Target, a bacterial type II toxin of the RelE/ParE family: MREDEKELEWLGNTLKFWQSVPSHARGEGGYQLQRVQLGFDPKNWKPMPQIGLGVAEIRIWDESKRTFRIIYTARFANKIYVLHAFEKKSQSTPKQDIDLAKKRFRELEGLNK

Starting binder, an antibody Fv: VH: QVQLQESGPGLVAPSQSLSITCTVSGFSLDNFSMNWVRQPPGKGLEWLGMIRTDDELVYNSALKSRLSISKDNSKSQVFLKMNSLHTDDTARYYCARSEMMQLKYWGQGTTVTVSS VL: DIVLTQSPASLSASVGETVTITCRASGNIVGNLAWYQQKQGKSPQLLVYYASRLEDGVPSRFSGSGSGTQYSLKINSLQPDDFGSYYCQHQGNKYTFGGGTKLEIK

Structure prediction before any mutation:
């Protein structure tokens, strides 16, 4: 199991944010990221190619119907990087959240060159 | 080991419907998205659509009105149905498992000829 | 939807030569592009994904590159086994293919 599992790395303050979300959403997000670490597709996801190479988002709902997003990249062979995590409070994803994910992706490319 | 095998009707008349089955082994359809791709004789690859792990369907826009993709996890099968066939639907039809957004595992394909 | 334009449509080359095949996207795809090889009568096989990442088992004489709207597949020191057709594919919401490049022995 461990030999086939990609490592998970949370960039910036993403882990701190994720630890603060409601417990049901936190558990579901952890489960979906574990699936990705094992090489599976997550359940509620879509590509986000405008953000960067191999970038996708996972959509998470809590019991009160609040929605959360996890933006990650599977570009690297041994690691999954969480670029950003946030609560979606409006129908559209705020530009600030997209821009932060892009910034962190570019920083990640600089470190892994 | 991951295996995919398509089976279809071979010959179909125009205006009728095409049904193709992809039988898979070595993985669960709960864990990966499945795709259909076709290739007319002597021509290039054309992506038709996919069914994601949560059963969300995405289709090639030009063909969407004629396509239906479904799966049966208990039988490890994925299905393609195409209505209102034309002779230019003659092609080799492949199923493929994507790993995220790239098509890593392909079946051998099955040839369907649309002819009167 | 993204449209991919491959060039050339066909190419003749000798064993030992180096060739380059290009794929132009109708909009910036940020490196989300895969390359496939298809030998006559066979299923396509993944060669490269994320523009430059070689699939396991693919010889290092293959390399992918590019960014933005312009991408290339380079094959160094062609071998007899390399002749066939090559396709680029957008790694986006829809998995659009380019028109293909047929690589023939000269």
């Amino acid at each position: 199991m461990r030999e086939d599992e990609k490592e998970l790395e949370w960039l910036g303050n993403t882990l701190k944010f994720w630890q603060s979300v409601p417990s049901h959403a936190r558990g579901e997000g952890g489960y979906q990221l574990q699936r990705v670490q094992l090489g599976f597709d997550p359940k509620n996801w879509k590509p986000m190619p405008q953000i960067g190479l191999g970038v996708a988002e996972i959509r998470i709902w809590d019991e009160s119907k609040r929605t959360f997003r996890i933006i990650y990249t599977a570009r690297f062979a041994n690691k999954i990087y969480v670029l950003h995590a946030f609560e979606k409070k409006s129908q559209s994803t705020p530009k600030q959240d997209i821009d932060l994910a892009k910034k962190r992706f570019r920083e990640l490319e600089g470190l892994n060159k | 080991q991951v295996q995919l095998q398509e089976s279809g009707p071979g010959l179909v008349a125009p205006s009728q419907s095409l049904s193709i089955t992809c039988t898979v082994s070595g993985f669960s359809l709960d864990n990966f998205s499945m795709n259909w791709v076709r290739q007319p004789p002597g021509k290039g690859l054309e992506w038709l659509g996919m069914i994601r792990t949560d059963d969300e369907l995405v289709y090639n826009s030009a063909l969407k009105s004629r396509l239906s993709i479904s799966k049966d996890n208990s039988k490890s099968q994925v299905f393609l149905k195409m209505n209102s066939l034309h002779t230019d639907d003659t092609a080799r039809y492949y199923c493929a498992r994507s790993e995220m957004m790239q098509l890593k595992y392909w079946g051998q394909g099955t040839t369907v000829t649309v002819s009167s | 939807d993204i449209v991919l334009t491959q060039s050339p449509a066909s190419l003749s080359a000798s064993v030992g030569e180096t060739v380059t095949i290009t794929c132009r996207a109708s909009g910036n795809i940020v490196g989300n592009l895969a390359w496939y090889q298809q030998k006559q009568g066979k299923s396509p096989q993944l060669l490269v994904y994320y523009a430059s990442r070689l699939e396991d088992g693919v010889p290092s004489r293959f390399s992918g590159s590019g960014s933005g709207t312009q991408y290339s597949l380079k094959i160094n020191s062609l071998q007899p086994d390399d002749f066939g057709s090559y396709y680029c594919q957008h790694q986006g919401n829809k998995y659009t293919f380019g028109g293909g490049t047929k690589l023939e022995i000269k």

The site runs from the target's helical R35 through the G39–K43 loop and N44–P47 strand to the loop around P49–G54, with R75 nearby. Heavy-chain loops cover the first part and light-chain loops the last. Numbering is sequential along each chain, and residues without a chain label are the target's. All structures here are modeled, so every binding effect is a prediction rather than a measurement.

## Design 1

Predicted binding after heavy-chain R52Y/light-chain N32H deteriorates sharply, and no reliable complex emerges. The swaps replace an arginine resting on W45 and an asparagine hydrogen-bonded to the backbone of P49, G52 and G54. Rings may fit poorly at both places at once. The starting binder remains the working design.

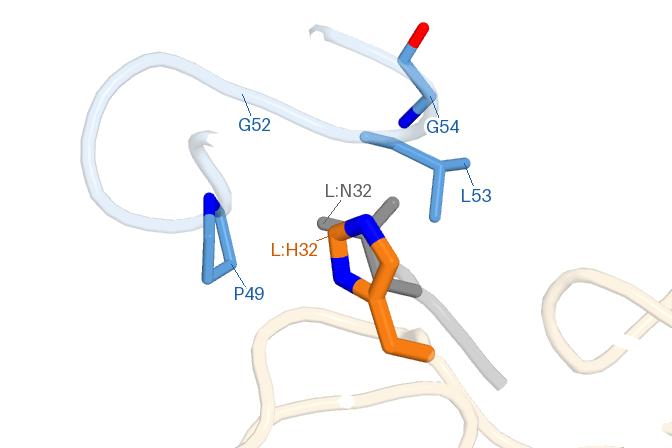
Light-chain N32H beside P49, G52, L53 and G54, with the old side chain gray, the new one orange and the target blue. These views use one predicted model apiece and draw its polar contacts as dashes; the text goes by what most predictions agree on, which may be fewer bonds.

## Design 2

Heavy-chain N31Y/E99Q is predicted to improve binding. In CDR-H1, tyrosine trades a hydrogen bond to R35 for packing against it, while still touching F40. In CDR-H3, glutamine removes a negative charge near D41 and bonds to the G39 backbone. Heavy-chain D30 also gains salt bridges to R35 and K43. Either swap could contribute, and both enter the working design.

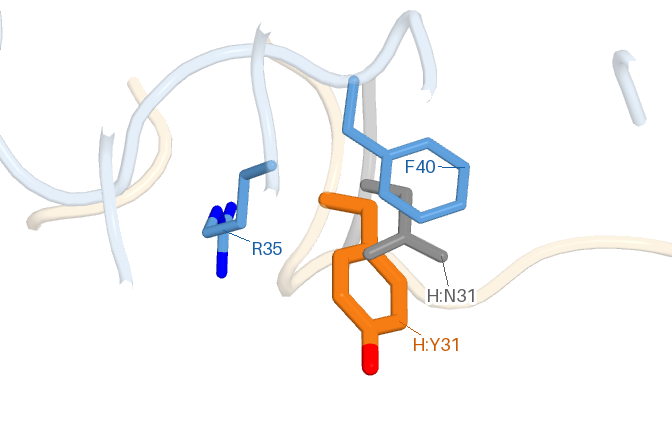
Heavy-chain N31Y beside R35 and F40.

## Design 3

The heavy-chain M100F/light-chain V30L variant is the stronger binder in the prediction. Both old side chains only graze the target. The phenylalanine packs against A74 and its backbone bonds to D41, while the leucine reaches Q50. Larger nonpolar groups plausibly fill spare room, and both are kept.

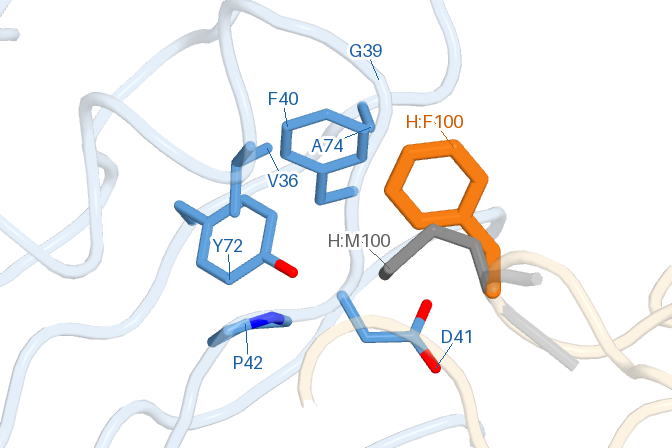
Heavy-chain M100F near F40, D41, Y72 and A74.

## Design 4

Modeled binding after heavy-chain Y31N/R52Y deteriorates. Asparagine recovers its hydrogen bond to R35, and the new CDR-H2 tyrosine spreads over W45, K46 and P47. However, the packing on R35 and the heavy-chain D30 salt bridges disappear, which may outweigh those gains. Neither swap is kept.

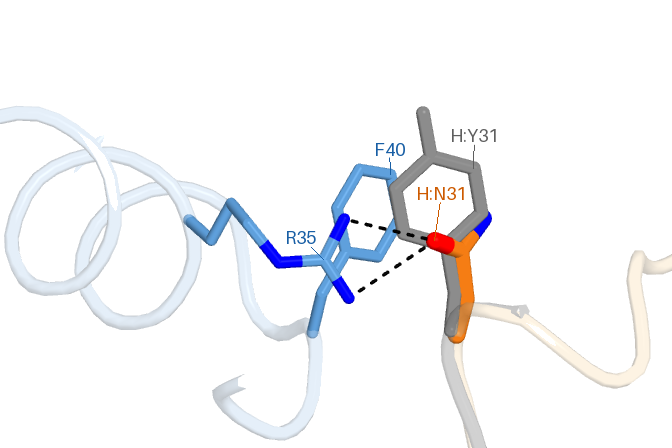
Heavy-chain Y31N beside R35 and F40.

## Design 5

Heavy-chain F32Y/light-chain G92Y gives impaired binding in the model. The heavy-chain tyrosine stays on F40 and adds a bond to the G39 backbone, and the light-chain tyrosine covers P47 and P49. Elsewhere, heavy-chain S33 loses its backbone bond to D41 and light-chain L30 leaves Q50. The contacts do not show which swap is costly, and the working design stands.

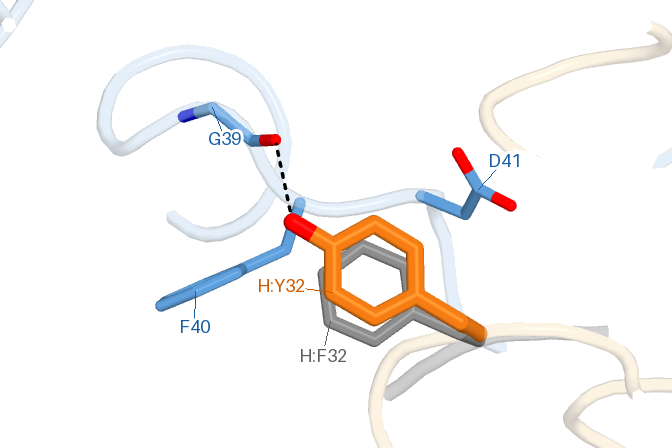
Heavy-chain F32Y beside G39, F40 and D41.

## Design 6

The light-chain Y50I/G92V variant is predicted to be much the weaker binder, with no dependable placement on the target. The CDR-L2 tyrosine had lain across L53, G54 and R75, a span that isoleucine probably cannot cover. Valine also puts a branched group where glycine had none. Both are discarded.

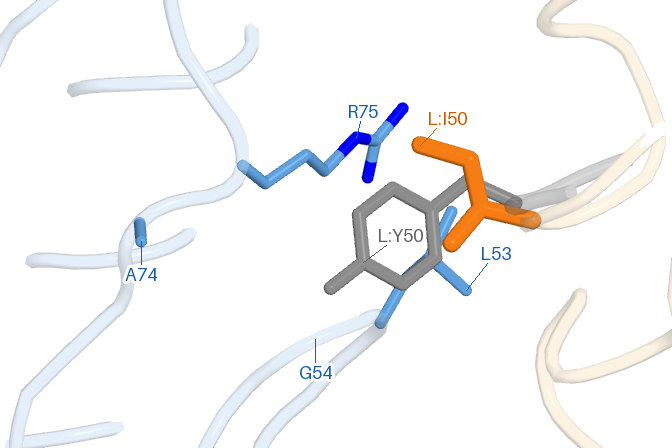
Light-chain Y50I near L53, G54 and R75.

## Design 7

Predicted binding after heavy-chain F32L/light-chain Q91V remains comparable. Leucine packs on F40 as phenylalanine did, and valine, like glutamine, only brushes P49. Contact with F40 apparently does not require a ring at this position. The working design is unchanged.

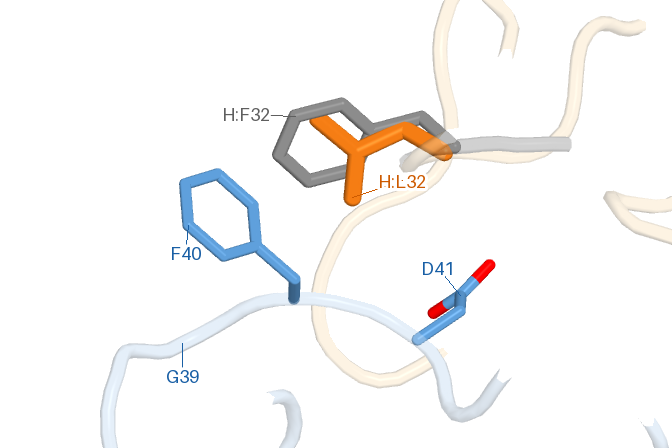
Heavy-chain F32L beside G39, F40 and D41.

## Design 8

For heavy-chain Y31V/T53E, the model gives severely impaired binding and no trustworthy complex. Valine lacks the ring that covered R35 and F40. Glutamate replaces a compact CDR-H2 threonine bonded to the backbone of P42 and K43, and despite the nearby lysine it may be too long for that close fit. Neither is kept.

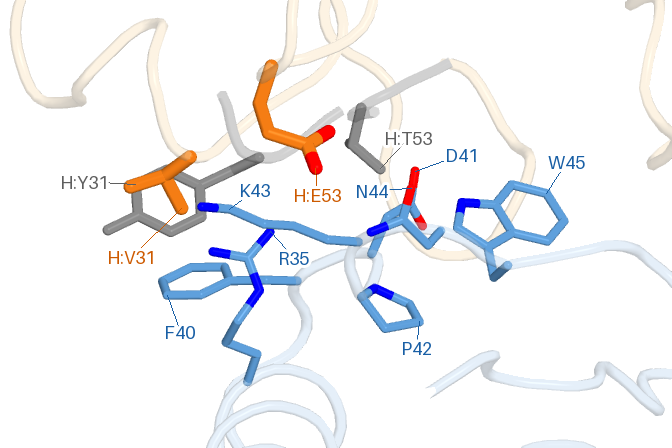
Heavy-chain Y31V/T53E near R35, F40, P42 and K43.

## Design 9

The heavy-chain F100Y/M101I variant is expected to bind far more weakly, and its position is unresolved. The original CDR-H3 side chains pack on A74 and P47, respectively. An added hydroxyl may be hard to accommodate, or branched isoleucine may fit less well than flexible methionine. The working design stays.

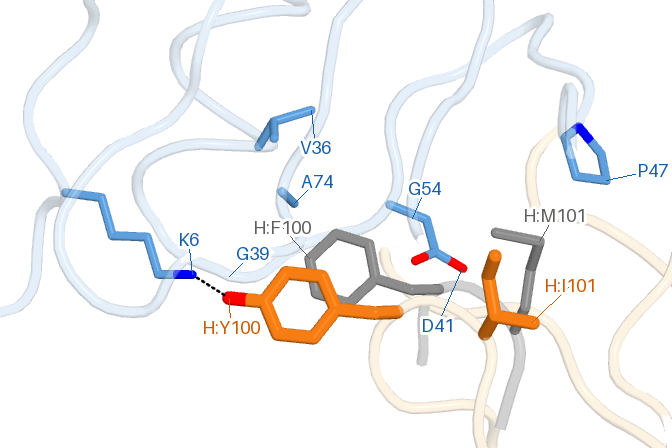
Heavy-chain F100Y/M101I near D41, P47, G54 and A74.

## Design 10

Computed binding after heavy-chain R52Y/light-chain L30D deteriorates. Tyrosine packs on W45 and P47, but aspartate gives up leucine's contact with Q50 and scarcely meets L53. The heavy-chain D30 salt bridges vanish as in design 4, suggesting that R52Y may disturb them. Both swaps are dropped.

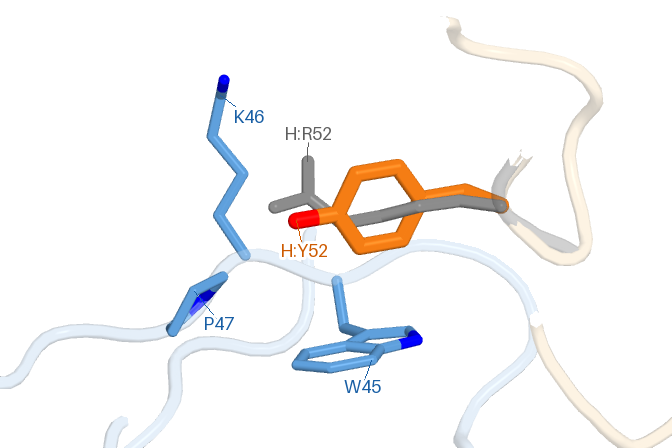
Heavy-chain R52Y beside W45, K46 and P47.

## Design 11

Heavy-chain D30K/F100S is predicted to impair binding. Both positions keep their backbone hydrogen bonds, to R35 and D41 respectively. Lysine, however, cannot form salt bridges with the positive R35 and K43, and serine no longer packs on A74. Either loss could explain the decline, and neither swap is kept.

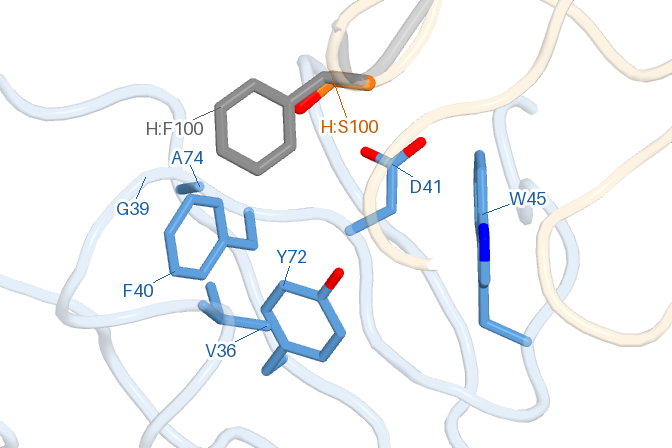
Heavy-chain F100S near D41, W45, Y72 and A74.

## Design 12

The heavy-chain R52T/light-chain N32H variant is by far the weaker binder in the model, yielding no credible complex. Threonine may be too short to reach W45, and histidine replaces the amide bonded to the P49 backbone. As in design 1, the two positions change together, so their effects cannot be separated. The working design stands.

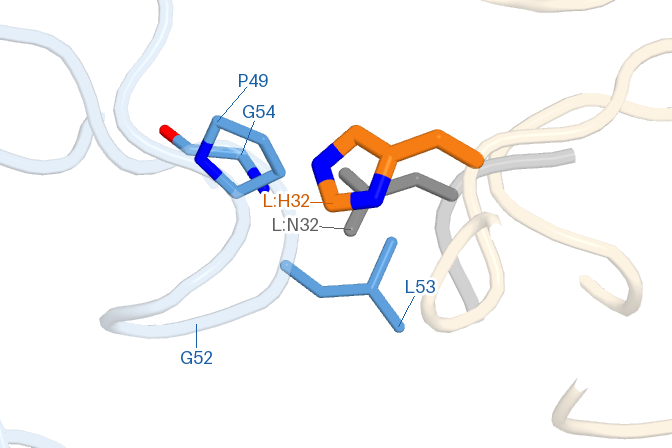
Light-chain N32H beside P49, G52, L53 and G54.

## Design 13

Predicted binding after heavy-chain Y31F/light-chain N32Q deteriorates greatly. Phenylalanine preserves tyrosine's contacts with R35, F40 and D41. The longer glutamine touches P49 without bonding to its backbone, while heavy-chain S33 and T53 lose backbone bonds to D41 and K43. These changes do not readily explain so large a drop. Both swaps are discarded.

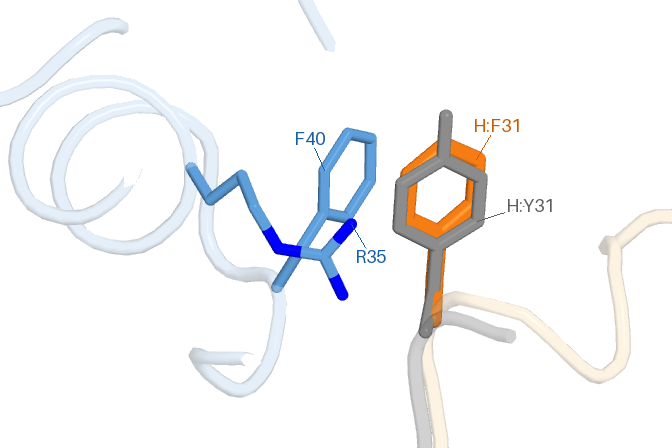
Heavy-chain Y31F beside R35 and F40.

## Design 14

For heavy-chain S33D/light-chain N32G, the prediction is heavily impaired binding, with no settled arrangement. Aspartate puts a negative charge where serine's backbone bonds to the acidic D41, which probably invites repulsion. Glycine removes the side chain that met P49. Neither is kept.

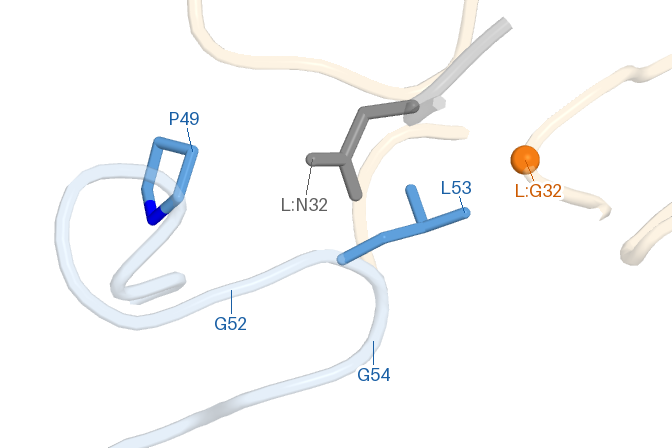
Light-chain N32G beside P49, G52, L53 and G54.

## Design 15

The heavy-chain E56M/light-chain Y50M variant is expected to be a much weaker binder, and it cannot be placed with confidence. One methionine removes a salt bridge to R59, and the other removes the ring over L53, G54 and R75. Together with design 6, this hints that the ring matters, though neither design isolates it. The working design stays.

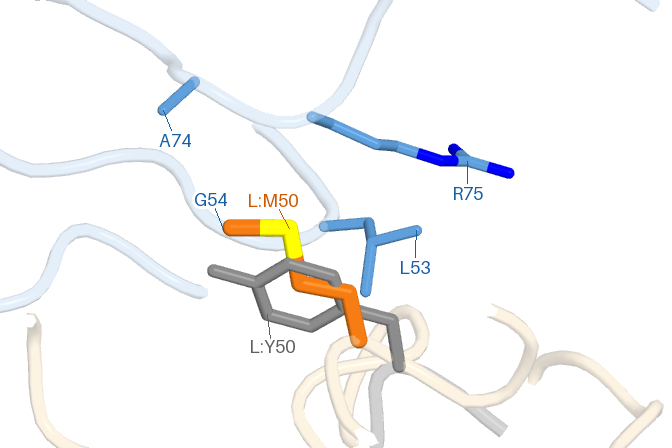
Light-chain Y50M near L53, G54 and R75.

## Design 16

Predicted binding after light-chain N32H/G92Y improves. Histidine gives up the bond to the P49 backbone but packs on both P49 and L53. Tyrosine covers P47 and P49, which glycine hardly touched, and heavy-chain R52 gains a bond to the W45 backbone.

Flat rings suit exposed prolines, so the pair plausibly encloses this patch. Each swap appeared earlier in weaker designs, suggesting that its value depends on the accompanying residues. Both join the working design.

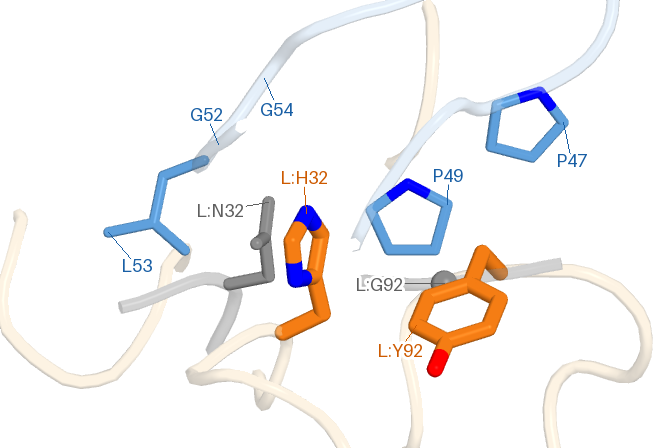
Light-chain N32H/G92Y around P47, P49 and L53.

## Design 17

Heavy-chain S98D/light-chain N93Y yields impaired binding in the model. Serine only skims D41, whereas aspartate brings a like charge close to it. The tyrosine finds no lasting contact, even where asparagine had brushed P47, and the heavy-chain D30 salt bridges are lost. Repulsion is a plausible cause, and neither swap is kept.

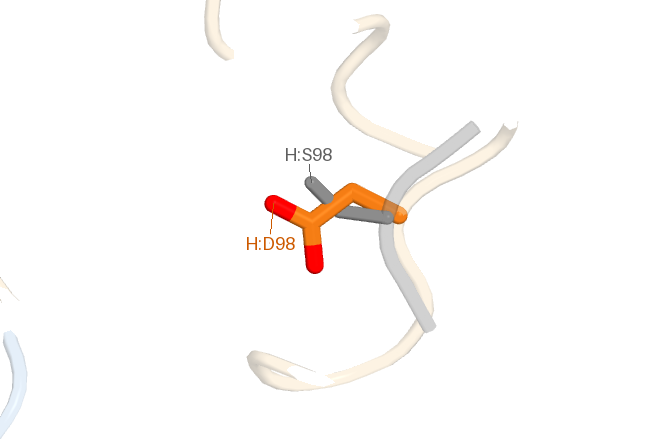
Heavy-chain S98D, with no target residue near enough to be drawn.

## Design 18

The heavy-chain F100I/light-chain Y92H variant is predicted to bind far more weakly, with no convincing complex. In the working design, the phenylalanine now rests on W45, G54 and A56, and the tyrosine on P47 and P49. The smaller replacements may leave these surfaces poorly covered. Both are dropped.

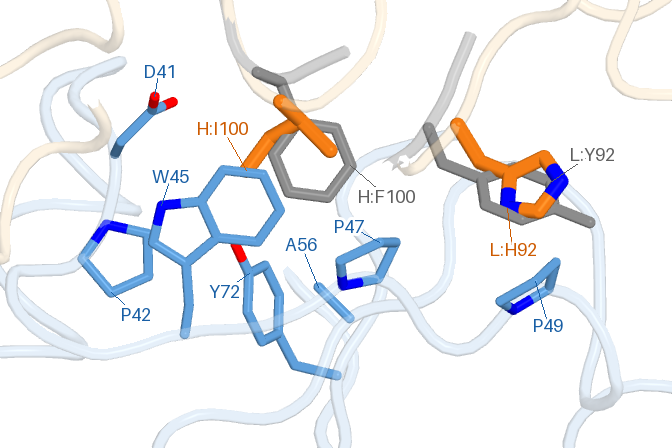
Heavy-chain F100I/light-chain Y92H near W45, P47, P49 and A56.

## The final design

Design 16 is the best overall, carrying heavy-chain N31Y/E99Q/M100F and light-chain V30L/N32H/G92Y. It is predicted to bind far better than the starting binder, through a confidently modeled interface.

Final sequence: VH: QVQLQESGPGLVAPSQSLSITCTVSGFSLDYFSMNWVRQPPGKGLEWLGMIRTDDELVYNSALKSRLSISKDNSKSQVFLKMNSLHTDDTARYYCARSQFMQLKYWGQGTTVTVSS VL: DIVLTQSPASLSASVGETVTITCRASGNILGHLAWYQQKQGKSPQLLVYYASRLEDGVPSRFSGSGSGTQYSLKINSLQPDDFGSYYCQHQYNKYTFGGGTKLEIK

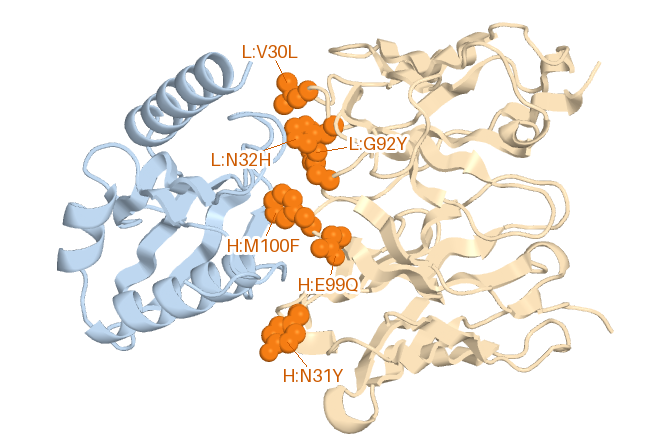
The whole final complex, with the target pale blue, the binder pale orange and side chains that differ from the start as orange spheres.

Since the swaps came in pairs, preferences at single positions remain inferences. Around R35, F40 and K43, the predictions favor an acid at heavy-chain 30, tyrosine at 31 and phenylalanine or leucine at 32. Heavy-chain T53 and D54 bond to the target's backbone, while heavy-chain E56 pairs with K46. At W45 and P47, the predictions favor heavy-chain R52, F100 and M101.

The P47–G54 stretch appears to want broad packing, supplied by leucine at light-chain 30, histidine at 32 and tyrosines at 50 and 92. The predictions argue against acids near D41 at heavy-chain 33 or 98, a positive charge at heavy-chain 30, and smaller substitutes for the rings at heavy-chain 31 and 100 or light-chain 50. Overall, they favor rings on the target's exposed nonpolar surfaces, with acids facing its basic residues and the backbone bonds along D41–K43 preserved.